# A nanobody against dynein light chain Tctex-type 1

We began with a 120-residue nanobody that lay across two helices of its target, dynein light chain Tctex-type 1 from Rhabditidae. Every structure here was predicted and every binding outcome inferred from those predictions, with nothing measured.

Target: MALPEEEVQMIIKQVLDEVVGVNSEYTHKDSVQWNQKTVEGIAKKLVAAGKPYKYIVTSSFLQVSSGSGLNVSTISYWNKLTDTSYMYRWETKTMLAIVYVFAVAI

Starting design: QVQLQESGGGLVQPGGSLRLSCAASGLTISRYTLSWYRQAPGKERELVATTLRSTGETQYADSVKGRFTISRDNAKNTVSLQMNSLKPEDTAVYYCNLFSLGDEDDGDYWGQGTQVTVSS

Folding the sequences together gives this model.
């Protein structure tokens, strides 16, 4: 019922490459706009599939620097038979983006 | 007026090949990420192949890797899908899709589809 993980990961990558591009350099000002367009673009493609799902989409951009670390945890208390989540790690030489998609059946 | 015209579908035996083409008018494909989707009877539409606008990188569903090749020709304003070693499970209506988040070219455009039938 939910979209296959492979398809969602392809969608996330399409949007990040469209919005940001792999050769862009990080600035905080740009990252605010990139994040907004990224979550909007992903949600738009997911909703267009026409499935009876609600979506929560998150995107976090980090500037890659020496000594940086990131740990992200999520938890969901839902129907494991119908509801699922997807994660995508997008990296360039200067940036890391972590995207989560939560698909909850209506 | 935007038009996407798919062609190249038809009936083919298992193991055969087809080349689908999608000609675009009213827009410039170089501004879009280009994809092929397919929908088999009684199934949901699935993404088959993509070529990214920004890098030209191609992505394929696992079920078609090594058998299908997406390509774009910006000069002819066309996107193609070469389908080799066709199997009965490839039977579907195939749609081309152009996607962009640009303010002036924001869109998710779809062709009307071309039928591919793989049967002995």
């Amino acid at each position: 019922m939910a979209l296959p993980e492979e398809e969602v990961q392809m969608i996330i990558k399409q949007v990040l490459d469209e919005v940001v591009g792999v050769n862009s350099e990080y600035t905080h000002k740009d990252s605010v706009q990139w994040n907004q367009k990224t979550v909007e673009g992903i949600a738009k493609k997911l909703v267009a599939a026409g499935k009876p799902y609600k979506y929560i989409v998150t995107s976090s951009f980090l500037q890659v620097s020496s000594g940086s670390g990131l740990n992200v945890s999520t938890i969901s208390y839902w129907n494991k038979l119908t509801d699922t989540s997807y994660m995508y790690r997008w990296e360039t030489k200067t940036m890391l983006a972590i995207v989560y998609v939560f698909a909850v059946a209506i | 007026q935007v038009q996407l015209q798919e062609s190249g579908g038809g009936l083919v035996q298992p193991g055969g090949s087809l080349r689908l083409s999608c000609a675009a008018s009213g827009l410039t494909i170089s501004r879009y990420t280009l994809s092929w989707y397919r929908q088999a009877p009684g199934k949901e539409r699935e993404l088959v192949a993509t070529t990214l606008r920004s890098t030209g990188e191609t992505q394929y569903a696992d079920s078609v890797k090594g058998r299908f090749t997406i390509s774009r020709d910006n000069a002819k304003n066309t996107v193609s899908l070469q389908m080799n070693s066709l199997k009965p499970e490839d039977t579907a209506v195939y749609y081309c899709n152009l996607f962009s988040l640009g303010d002036e070219d924001d869109g998710d455009y779809w062709g009307q589809g071309t039928q591919v039938t793989v049967s002995s």

Numbering runs sequentially along each chain, without an antibody scheme. The binder's CDR1, CDR2 and nearby framework followed the target's first helix from Glu6 to Glu18, while CDR3 reached Gly41, Lys44 and Lys45 on the second.

## CDR3 and the tip of CDR2

With F99W in CDR3, the binder was predicted to hold the target more loosely than the start did. Phe99 had rested against target Lys45, but the mutant could not be placed reliably. Perhaps tryptophan was too bulky.

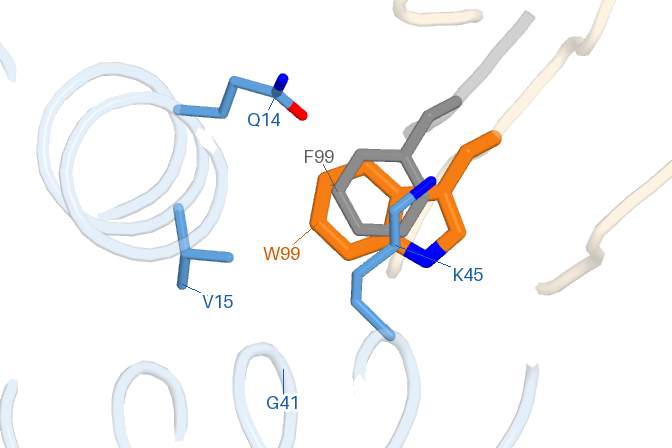
F99W with target Gln14, Val15, Gly41 and Lys45, showing the old side chain in gray, the new in orange and target residues in blue. Only one of the repeated predictions is pictured each time, with dashes for its possible hydrogen bonds; only those that persist from model to model count as bonds in the text.

Against the start, S54G in CDR2 ranked lower for predicted binding. Ser54 had only grazed target Asp17, yet the mutant's placement became uncertain. Glycine may have made the loop too flexible.

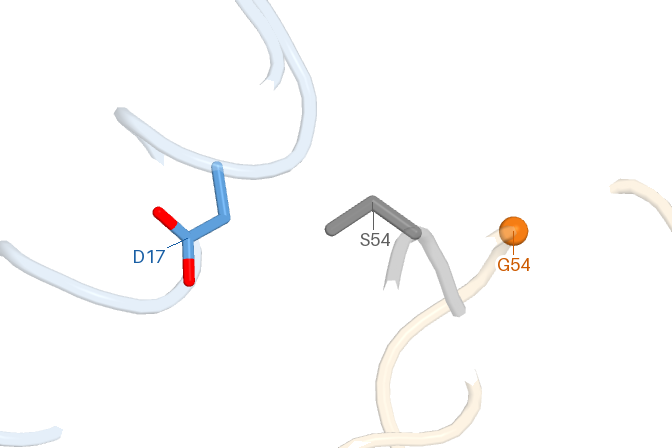
S54G beside target Asp17.

Given S54E instead, the modelled complex was less stable. No dependable arrangement emerged, possibly because glutamate brought negative charge near target Asp17.

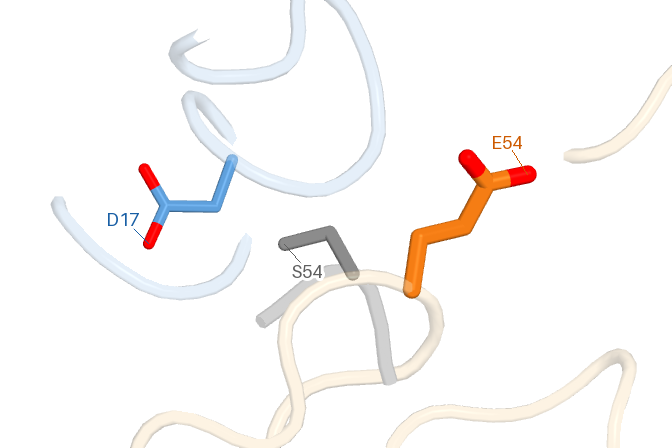
S54E beside target Asp17.

For L101I in CDR3, the computed verdict was neutral. Isoleucine kept leucine's contact with target Gly41 and added Val15, but one hydrophobic side chain apparently served as well as the other. Leu101 stayed.

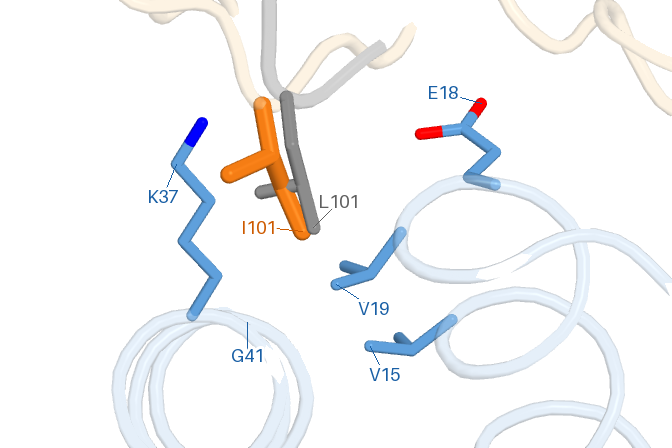
L101I with target Val15, Glu18, Val19, Lys37 and Gly41.

Modelled with the target, the CDR3 mutant S100D seemed a weaker binder. Ser100 had brushed target Glu18, so charge repulsion might explain why the mutant found no convincing fit.

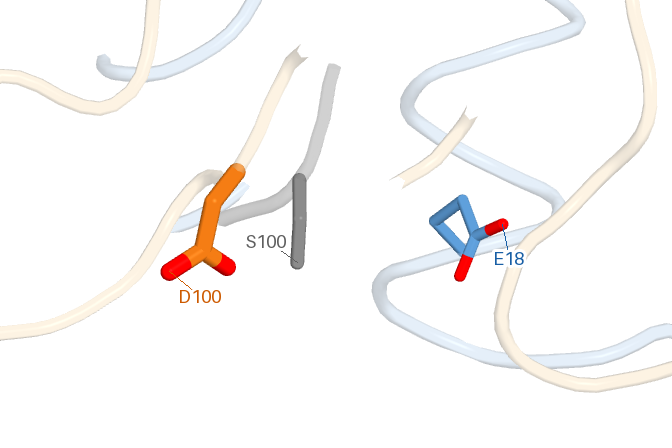
S100D beside target Glu18.

## CDR2 along the first helix

With Q59F, the binder was predicted to bind about as before. Phenylalanine lay against target Met10 and Lys13, as glutamine had. Binder Ser54 gained a backbone hydrogen bond to target Asp17 without evident benefit, and Gln59 stayed.

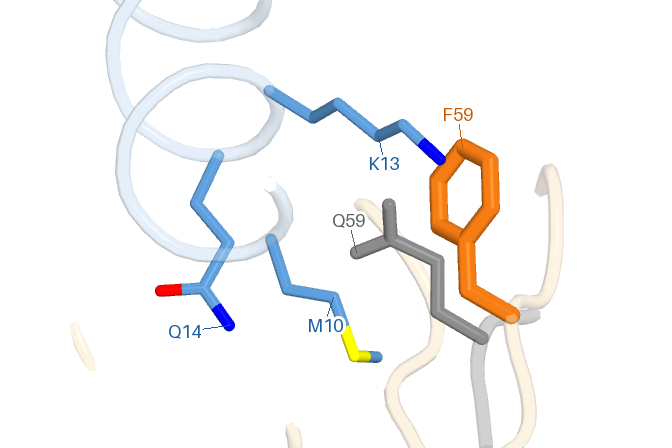
Q59F with target Met10, Lys13 and Gln14.

L52E ranked about level with the start for predicted binding. Glutamate retained leucine's packing against target Gln14 and Asp17, but put like charges together. A new contact from binder Thr55 to that aspartate may have compensated. The start remained the best design so far.

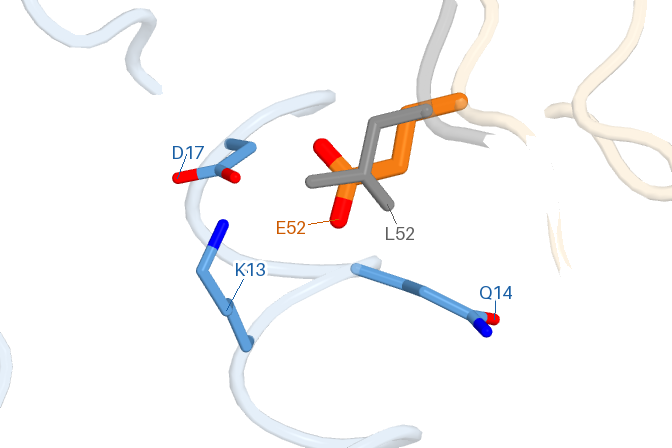
L52E with target Lys13, Gln14 and Asp17.

Given T55S, the modelled complex was far more stable. Threonine had scarcely reached target Asp17 and Val22, whereas serine hydrogen-bonded to Asp17 through both backbone and side chain. Binder Arg53 and Ser54 added backbone bonds to the same aspartate, and Phe99 gained contact with target Glu18. Removing one methyl group probably let the loop settle against the helix. T55S was carried forward.

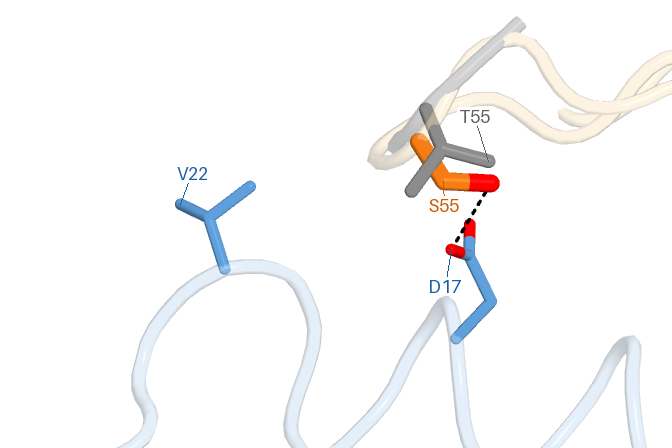
T55S with target Asp17 and Val22.

For T50M on that new background, the computed verdict was a large loss. Methionine touched target Met10 and Gln14 but gave up threonine's hydrogen bond to Gln14. Binder Leu101 also lost its packing and backbone bond to target Glu18, suggesting that the longer side chain disturbed the neighbouring loop.

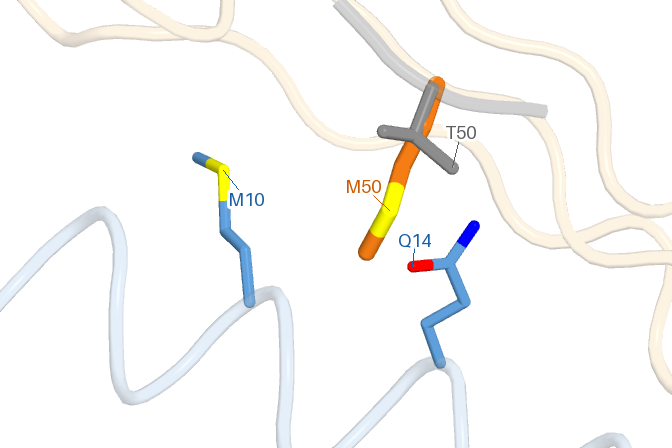
T50M with target Met10 and Gln14.

## The three loops across both helices

In the model, the CDR3 mutant G107L seemed to bind much like the best design so far. Glycine had just reached target Lys44, and leucine found no lasting partner. Binder Asn97 and Asp108 lost their hydrogen bond and salt bridge to target Lys45, so the contacts did not explain the tie. Gly107 stayed.

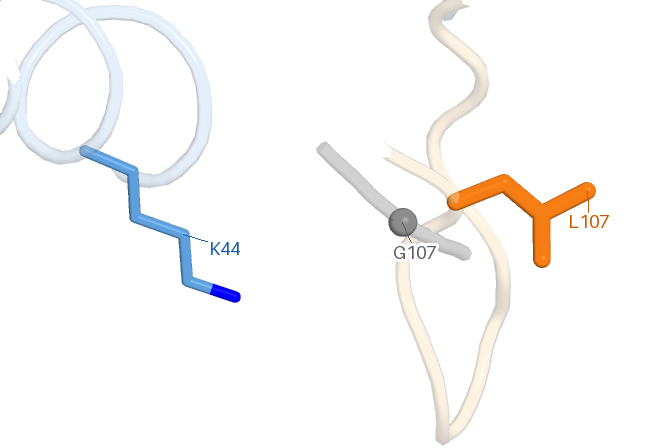
G107L beside target Lys44.

With T33S in CDR1, the binder was predicted to grip more tightly. Threonine had leaned on target Gln14 and hydrogen-bonded to Glu18. Serine kept that packing, bonded to Gln14 and held Glu18 through its own backbone. Binder Thr50 lost its bond to Gln14, but Phe99 and Leu101 gained contacts with target Gln14 and Val19, respectively. The smaller residue may have let CDR3 nestle closer. T33S joined T55S.

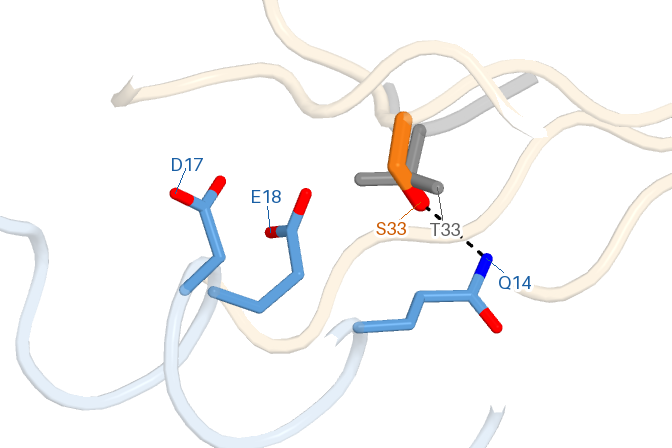
T33S with target Gln14, Asp17 and Glu18.

Against T33S+T55S, the CDR2 mutant L52Y ranked lower for predicted binding. Tyrosine covered target Lys13, Gln14 and Asp17, as leucine had, but the surrounding hydrogen bonds shifted. Binder Ser33 switched from target Gln14 to Glu18, Thr50 regained its bond to Gln14, and Ser55 lost its side-chain bond to target Asp17. The ring possibly crowded this network.

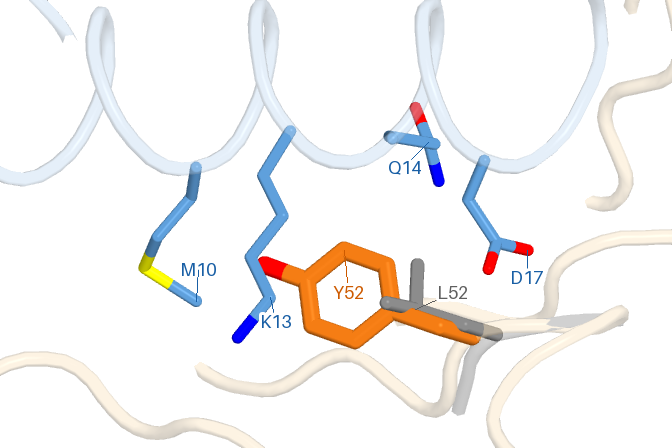
L52Y with target Met10, Lys13, Gln14 and Asp17.

Given F99L in CDR3, the modelled complex was more stable. Phenylalanine had by now touched target Gln14, Val15, Glu18 and Lys45, while leucine kept only Gln14 and Lys45. Further along the loop, Gly102 gained a backbone bond to target Lys37, and binder Asp106 moved its salt bridge from Lys44 to Lys37, replacing that of binder Asp103. A smaller hydrophobic residue may have let the whole loop sit better despite touching less itself. The best design so far became T33S+T55S+F99L.

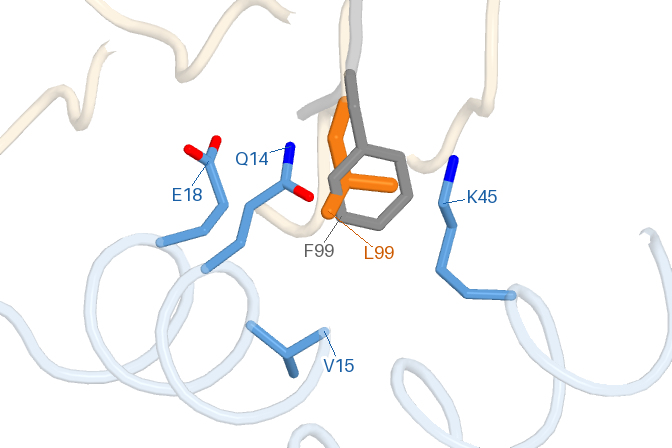
F99L with target Gln14, Val15, Glu18 and Lys45.

## The positions around target Gln14

Modelled with the target, L99D seemed a far weaker binder. Leucine had nestled against target Gln14 and Lys45, whereas the mutant had no trustworthy placement. Even near a lysine, stripping water from a carboxylate was probably too costly.

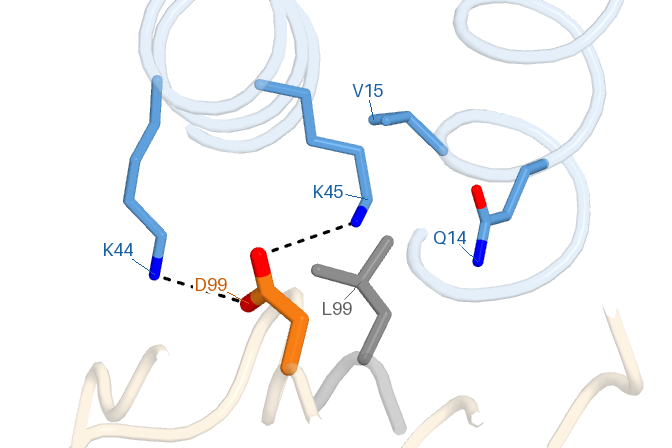
L99D with target Gln14, Val15, Lys44 and Lys45.

With L52I, the binder was predicted to hold far more loosely. Leucine had spanned target Lys13, Gln14 and Asp17, but its isomer left the complex ill-defined. Isoleucine branches closer to the backbone, which may have distorted CDR2.

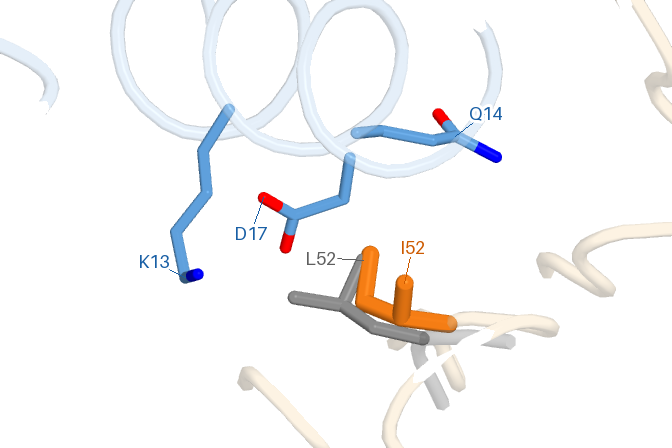
L52I with target Lys13, Gln14 and Asp17.

Against the best design so far, the reversion S33T ranked lower for predicted binding. Threonine kept serine's contacts and added a hydrogen bond to target Glu18. Other bonds formed too, but binder Ser35 lost its bond to target Gln14, and Gln59 its contact with target Lys13. Serine was thus favoured on two backgrounds, perhaps because space was tight.

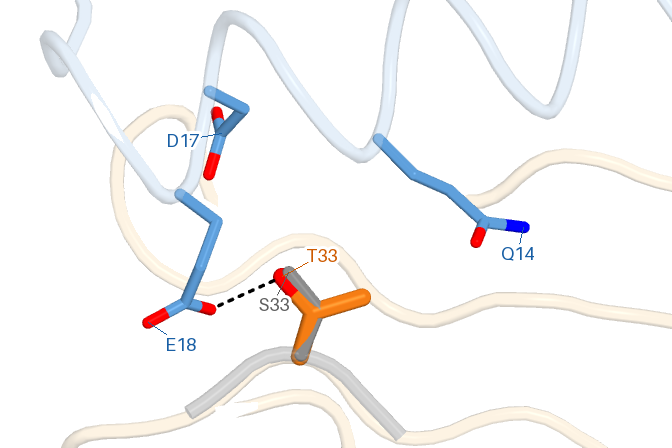
S33T with target Gln14, Asp17 and Glu18.

Given L99R, the modelled complex was far less stable. Leucine's packing against target Gln14 and Lys45 gave way to an uncertain arrangement. A long, positive side chain presumably fitted poorly beside that lysine.

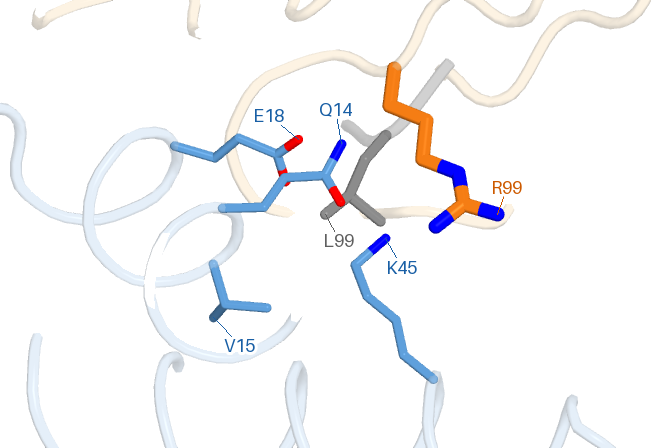
L99R with target Gln14, Val15, Glu18 and Lys45.

For L52R, the computed verdict was a large loss. The mutant could not be positioned with confidence. Arginine may have been too long for leucine's place over target Lys13, Gln14 and Asp17, or repelled by the lysine.

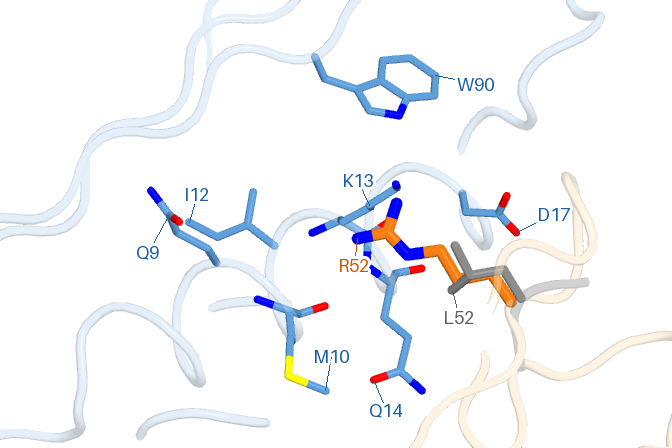
L52R laid onto the earlier design's pose, with target residues including Met10, Lys13, Gln14 and Asp17.

## The whole interface

The best design overall was T33S+T55S+F99L, with a confidently modelled interface and far better predicted binding than the start. Each retained mutation made a side chain smaller.

Final design: QVQLQESGGGLVQPGGSLRLSCAASGLTISRYSLSWYRQAPGKERELVATTLRSSGETQYADSVKGRFTISRDNAKNTVSLQMNSLKPEDTAVYYCNLLSLGDEDDGDYWGQGTQVTVSS

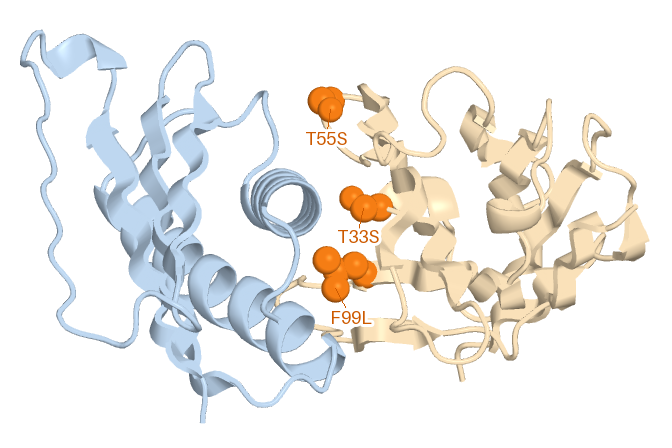
The final complex, with the target in pale blue, the binder in pale orange and the T33S+T55S+F99L side chains as orange spheres.

So what did this target want? Along its first helix, the predictions favoured small polar binder residues around Gln14, Asp17 and Glu18: serine at 33, 54 and 55, and threonine at 50. Binder Arg53 and Glu57 supplied salt bridges to target Glu18 and Lys13, though neither was varied. Nothing tried at binder position 52 surpassed leucine, and only glutamate matched it, on the starting background.

Toward the second helix, the predictions favoured medium-sized hydrophobic side chains in CDR3: leucine at 99, and leucine or isoleucine at 101. Binder Asp106 and Asp108, also never varied, paired with target Lys37 and Lys45.

The predictions argued against charge or large rings at 99, methionine at 50, extra bulk or early branching at 52, glycine or glutamate at 54, and aspartate at 100. At 33 and 55, they disfavoured even threonine's one extra methyl group.